The site on this PaaI family thioesterase poses a problem of mixed chemistry. It is a stretch of β-strands with an adjoining loop, where nonpolar side chains lie among polar and charged ones, so a helical minibinder has to cover the former without burying the latter unpaired. All structures and binding effects described here come from computation, and none has been measured.

Target sequence: MSEIENRGLEEELFNVLVEHNLQAPFYNMLGLKPTGLGKGWARYSLTLNRQHCNAQGIPHGGVIATMADTAMGNALGTMGIRPLTAELTLHLINSPQVGAQVVVEAEVVSTGSRLGFTKAIVTCEGRIVATAQGCFVNAGPVGP

Starting binder, 73 residues: SSPEVDRQVAELIARIRQAIEEAEDEVAKTLLERLLAIVEQTEDTDASDLQAFQKYFAYLVELKERRERAARQ

Modelled complex:
């Protein structure tokens, strides 16, 4: 049973974000789990299985893209911003193997009143799987 | 801000990113100037979105330079 690291978020915001993640059907379908939240920062993990693979048995790039999008959006969520993805760029570098735990770590690069810009790195056993960058629209405050 | 202004900004950012990736520096400059004009025209927009974009743009340039260095090794 993994415990989610709280890097200094106010408890109410942390709990709201955790609850949103636990209730997300798509995250649950994938097995995508938050492992850390802090101001402008988020970390997620996913253990790959055959359901994440394309027809050739290779982990689908869309799973990696979802990990990055989720972590980058939630990094903005830790700043009180409800994010809507406007642009996501993913650079796939190495394919992880089935059975491995894949980790994504995202950071907010900068925010304004309407926009948030983020970056993420996806790793597996110390190797870079992907890098990502994103632009999100501020859709209002995070709320219960 | 209006949903239309937000979409225009997002589209412009995507075009600037593409121009940087294609080494079209004059196109990137023109698109940045359009972003500044949009920001100045909207009463909902303040300088914070422009400042945020400038930091992000600097990061994208740095990222491109790192990739180019790695490709030469």
């Amino acid at each position: 049973m993994s415990e989610i690291e709280n890097r200094g978020l106010e408890e109410e915001l942390f709990n709201v974000l955790v609850e949103h993640n636990l209730q997300a059907p798509f995250y649950n379908m994938l097995g995508l789990k938050p492992t850390g939240l802090g101001k402008g920062w988020a970390r997620y993990s996913l253990t790959l299985n055959r359901q994440h693979c394309n027809a050739q048995g290779i982990p689908h790039g869309g799973v990696i893209a979802t990990m990055a999008d989720t972590a980058m959006g939630n990094a903005l969520g830790t700043m009180g911003i409800r994010p809507l993805t406007a642009e996501l760029t993913l650079h796939l570098i190495n394919s992880p193997q089935v059975g491995a735990q894949v980790v994504v770590e995202a950071e907010v690069v900068s925010t304004g009143s309407r926009l948030g810009f983020t970056k993420a790195i996806v790793t597996c056993e110390g190797r870079i799987v992907a890098t990502a960058q994103g632009c999100f629209v501020n859709a209002g405050p995070v709320g219960p | 801000s209006s949903p239309e202004v937000d979409r225009q900004v997002a589209e412009l950012i995507a075009r600037i990113r593409q121009a940087i990736e294609e080494a079209e520096d004059e196109v990137a400059k023109t698109l940045l100037e359009r972003l500044l004009a949009i920001v100045e025209q909207t009463e909902d927009t303040d300088a914070s979105d422009l400042q945020a974009f400038q930091k992000y743009f600097a990061y994208l340039v740095e990222l491109k330079e790192r990739r180019e260095r790695a490709a030469r090794q």

The first step, A10E, replaces an alanine in binder helix 1 that rests against target Ala86. Computed binding goes up, and the variant becomes the current lead. Glu10 finds no lasting partner, and binder Ser1, Asp6 and Ile13 leave the target. Instead, binder Leu35 meets target Glu87, while binder Val39 and Thr42 meet target Leu115. The long, charged side chain probably fits poorly where alanine sat, favoring a pose that presents helix 2.

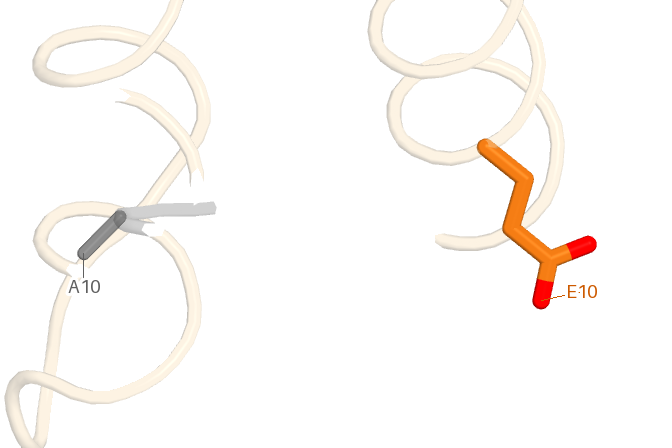
A10E, with the old binder laid onto the new pose; close-ups show the old side chain in gray, the new in orange and target residues in blue, though none is near enough here. Each close-up shows one of several predicted models, with close polar atoms joined by dashes; a bond that most other predictions lack is treated as absent in the text.

R66E reverses the charge of a helix 3 residue that has no stable contact with the target. The mutation is predicted to be neutral and is not kept. Glu66 is equally unengaged, which likely explains the indifference.

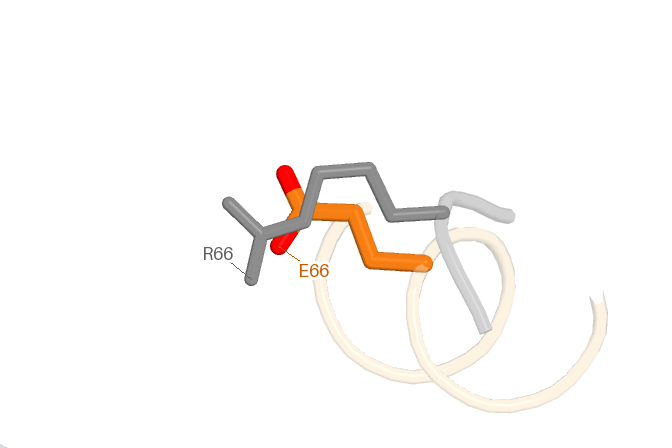
R66E, with no target residue close enough to draw.

Y59L follows, at a helix 3 tyrosine lying against target Val109 and Lys119. Computed binding is essentially unchanged, so the current lead stands. Leucine keeps both partners, suggesting that a sizeable aliphatic group can do the ring's packing in this pose. Elsewhere, binder Val27 and Leu31 engage the target as Leu35, Val39 and Thr42 give up their contacts.

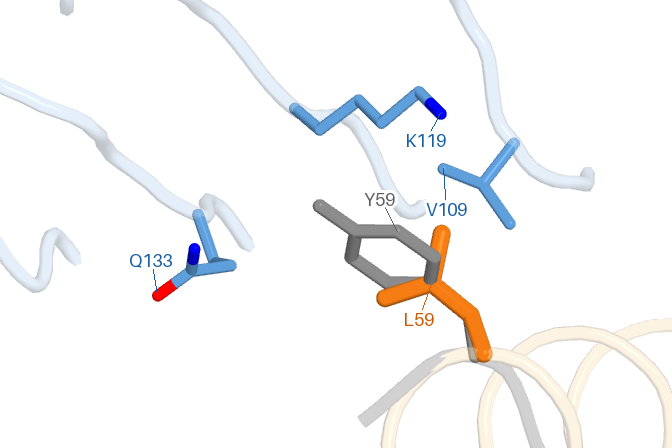
Y59L with target Val109, Lys119 and Gln133.

In K55P, proline replaces a helix 3 lysine that touches target Ser110. The modelled interface deteriorates sharply, and no reliable pose emerges. Proline lacks the amide hydrogen needed within a helix, so it probably distorts this binding segment; the result says little about the value of lysine itself.

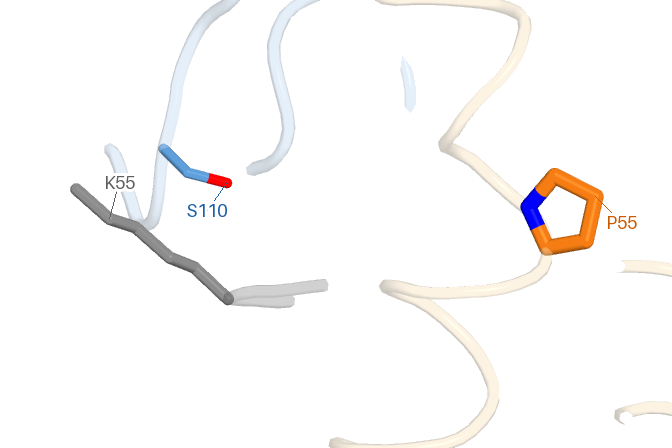
K55P, laid onto the earlier design's pose, with target Ser110.

The next step, L60Y, alters a helix 3 leucine in contact with target Gln133. It is predicted to be deleterious. Tyr60 still reaches Gln133, but the pose shifts, and binder Leu35, Val39 and Thr42 lose their hold on target Glu87 and Leu115. The rigid ring may be hard to accommodate without moving the binder.

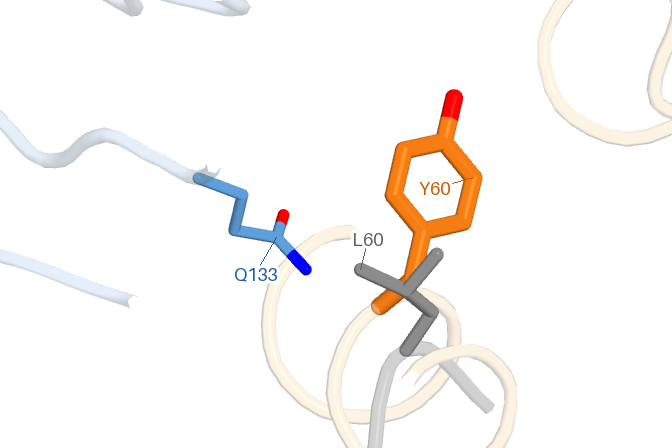
L60Y with target Gln133.

L35Y makes the same substitution in helix 2, where the leucine lies against target Glu87. Computed binding goes down. Tyr35 reaches target Phe117 and Cys135, plausible partners for an aromatic ring, but binder Thr42 loses target Leu115, and binder Glu43 and Thr45 lose target Arg114. The added bulk seems to gain local packing at the expense of the binder's loop.

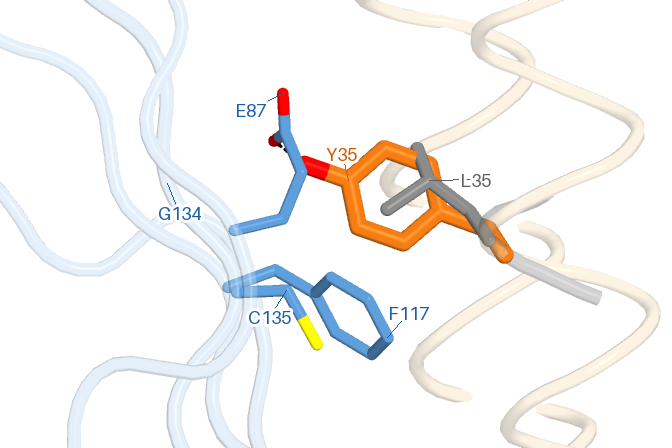
L35Y with target Glu87, Phe117, Gly134 and Cys135.

Within that loop, D46S changes an aspartate that hydrogen-bonds to target Ser113. The modelled interface deteriorates. Serine preserves the hydrogen bond, but binder Asp44 no longer touches target Arg114. A carboxylate may be the stronger acceptor here, or its charge may help hold the loop near the arginine.

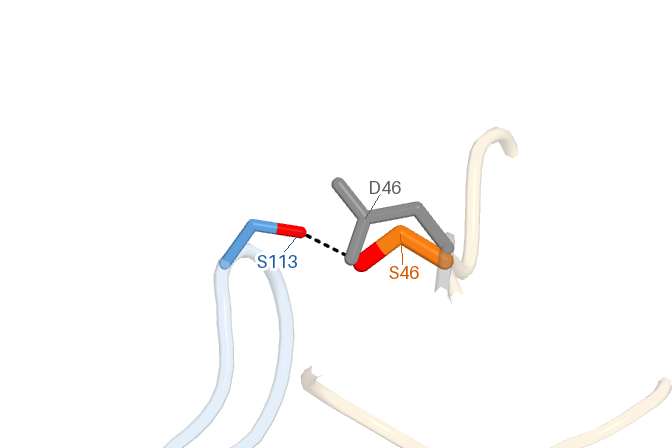
D46S with target Ser113.

L60F returns to the binder leucine beside target Gln133, this time with a ring that has no hydroxyl. Computed binding goes down. Phe60 only grazes Gln133, and the hydrogen bond from binder Arg67 to target Thr131 disappears. Since tyrosine also fares worse than leucine, aromatic size or shape is the likelier obstacle than the hydroxyl.

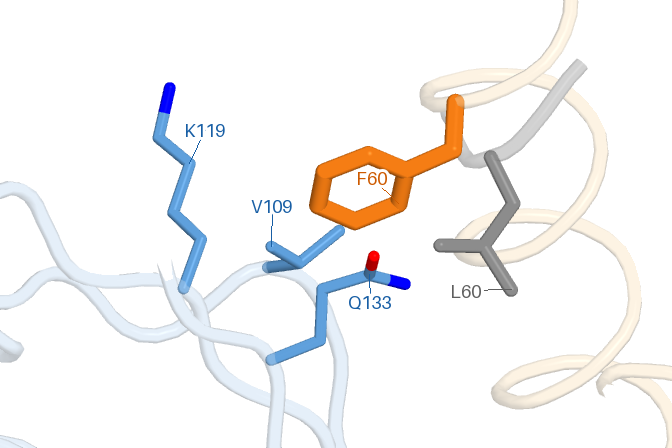
L60F with target Val109, Lys119 and Gln133.

A14E concerns a helix 1 alanine that touched target Glu87 in the starting design but has no steady partner in the current lead. The mutation is predicted to be beneficial and is carried forward with A10E. Glu14 also stays clear of the target. Binder Leu35 moves from target Glu87 to the nonpolar Leu115 and Phe117, while binder Val39 and Thr42 release Leu115. That is a better chemical match for leucine, although the contacts do not show how Glu14 brings it about.

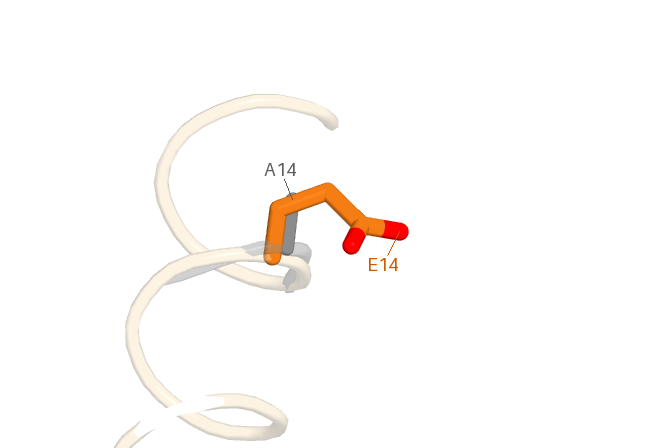
A14E, with no target residue close enough to draw.

Y59D puts an acid in place of the binder tyrosine, which at this stage rests on target Lys119. The modelled interface deteriorates. Asp59 forms a salt bridge with Lys119 and touches Val109, but binder Leu35 loses target Phe117, and contacts further along helix 3 rearrange, costing Arg67 its hydrogen bond to target His91. An exposed ion pair apparently cannot make up for a larger side chain's packing.

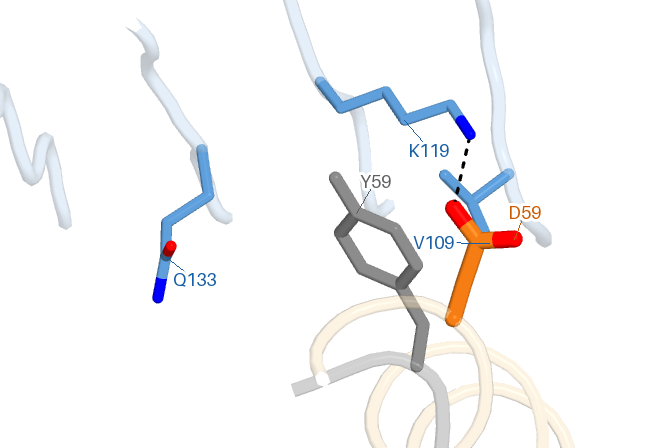
Y59D with target Val109, Lys119 and Gln133.

In helix 2, R34T removes an arginine that hydrogen-bonds to the backbone of target Ala86. Computed binding goes up substantially, and this variant becomes the current lead. Thr34 sits against target Glu87. Binder Leu31 moves from Glu87 to target Thr89 and Gln133, and binder Val27 reaches target His91, while the Leu35 contact with target Leu115 and the Thr42 contact with target Arg114 lapse. The shorter side chain probably lets helix 2 settle along the strands. Similar Val27 and Leu31 contacts accompanied the neutral Y59L, however, so they are unlikely to be the whole explanation.

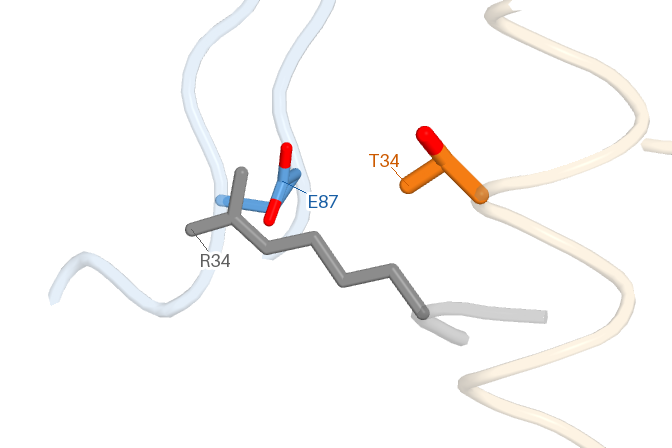
R34T with target Glu87, the old binder laid onto the new pose.

Y59V tests a binder tyrosine that now lies against target Val109, Lys119 and Gln133 and hydrogen-bonds to the glutamine. The mutation is predicted to be strongly deleterious. Valine retains only Val109; it is probably too short to span these residues, and its β-branching suits helices poorly. Leucine's earlier tolerance fits a need for reach, though it was tested in a different lead.

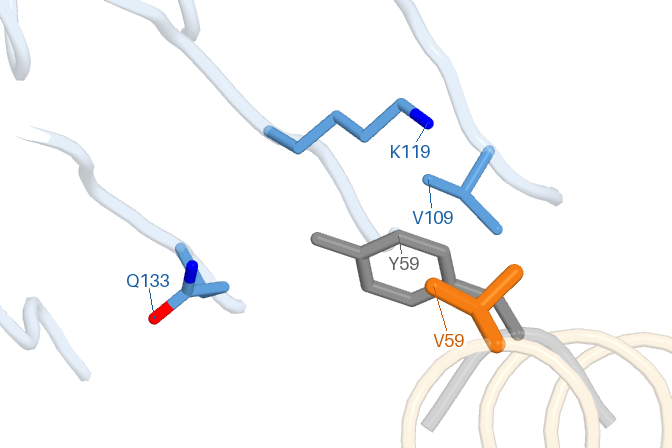
Y59V with target Val109, Lys119 and Gln133.

A52T enlarges a helix 3 alanine that nestles against target Ser110 and Thr111, with a backbone hydrogen bond to Ser110. Computed binding goes down. Thr52 keeps these contacts, touches target Phe117 and adds hydrogen bonds to the backbone of Thr111 and Gly112. However, binder Asp46 loses its bond to target Ser113, and binder Asp49 loses Gly112 and the Ser113 backbone. The extra bulk seems to disturb the neighboring polar network.

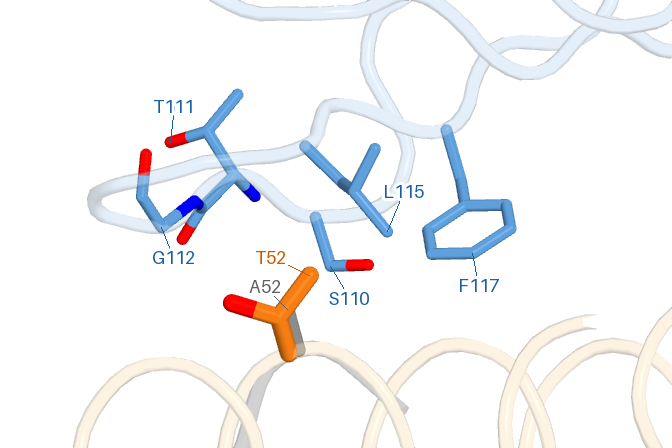
A52T with target Ser110, Thr111, Gly112, Leu115 and Phe117.

E43D shortens a binder loop residue whose backbone hydrogen-bonds to target Arg114. The modelled interface deteriorates markedly. Asp43 makes no persistent contact, and although binder Asp49 gains target Leu115, binder Val27 and Leu31 leave target His91, Thr89 and Gln133, with Leu31 returning to Glu87. Charge is conserved, so altered loop geometry is a likelier cause.

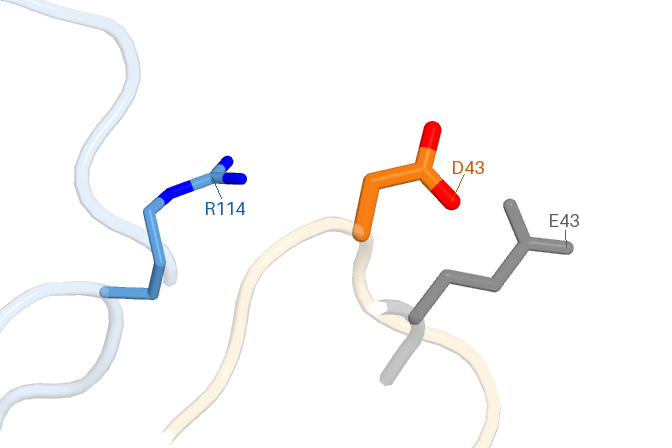
E43D with target Arg114, the old binder laid onto the new pose.

The adjacent mutation T42Y replaces a loop threonine that only brushes target Arg114 and Leu115. Computed binding goes down steeply. Tyr42 lies against target Arg114 and Val137, and binder Asp49 and Ala52 pick up target Leu115 and Phe117, respectively, but Val27 and Leu31 again lose their places on the strands. Making room for the ring may tilt helix 2 away.

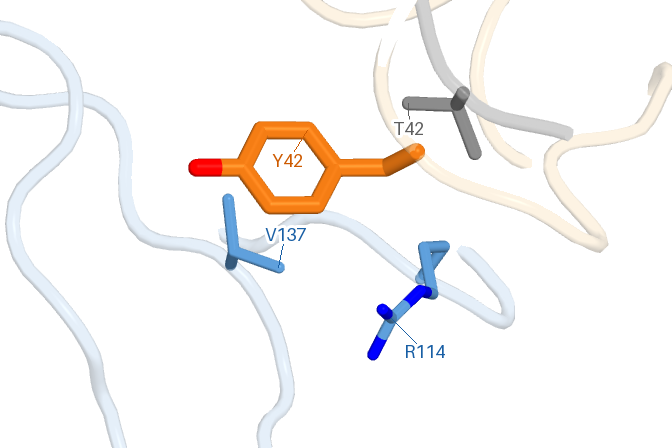
T42Y with target Arg114 and Val137, the old binder laid onto the new pose.

Y56H changes a helix 3 tyrosine that covers target Val109 and Phe117. The predicted effect is severely deleterious. Histidine keeps Phe117 but exchanges Val109 for Gln133, and helix 2 rearranges, with binder Val27 leaving target His91 and binder Leu31 slipping back to Glu87. The smaller, more polar ring is probably a poor cover for this nonpolar patch.

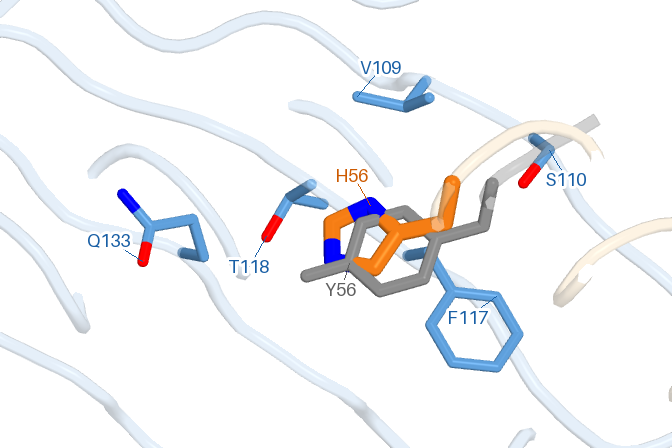
Y56H with target Val109, Ser110, Phe117, Thr118 and Gln133.

The best design overall carries A10E, A14E and R34T. Its computed binding is far better than that of the starting design, and its interface is predicted with confidence.

Final binder: SSPEVDRQVEELIERIRQAIEEAEDEVAKTLLETLLAIVEQTEDTDASDLQAFQKYFAYLVELKERRERAARQ

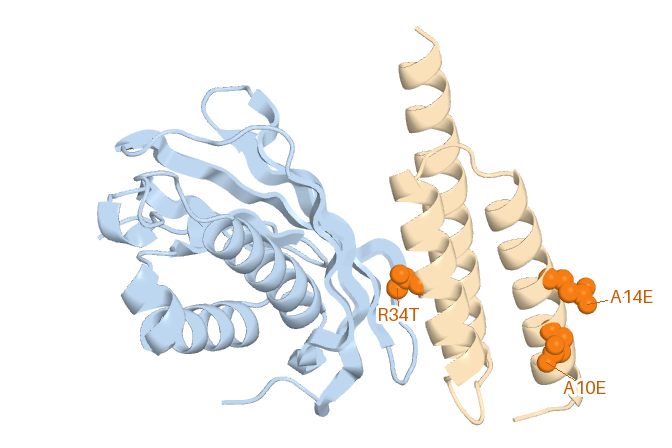
The final complex, with the target in pale blue, the binder in pale orange and side chains that differ from the start as orange spheres.

The predictions favor a binder that lays helices 2 and 3 across the strands and leaves helix 1 out of contact, with glutamates at positions 10 and 14. Helix 2 works with aliphatic side chains: Val27 on target His91, Leu31 on target Thr89 and Gln133, and Leu35 and Ile38 on target Phe117. Beside target Glu87, a compact Thr34 is preferred to arginine. Helix 3 supplies large rings, with Phe53 on target Leu115 and Phe117, Tyr56 on target Val109 and Phe117, and Tyr59 reaching target Lys119 and Gln133, while a small Ala52 fits against target Ser110 and Thr111. The target's loop calls for polar partners: binder Asp46 and Asp49 bond to Ser113, Asp49 forms a salt bridge with Arg114, and the backbones of binder Glu43 and Asp44 also bond to that arginine.

The models disfavor proline within helix 3, aromatic rings at binder positions 35, 42 and 60, threonine at 52, and smaller replacements such as aspartate at 43, serine at 46, histidine at 56, and valine or aspartate at 59. On this target, a new local contact is not predicted to pay off when it displaces helix 2 or loosens the hold on the loop bearing Ser113 and Arg114.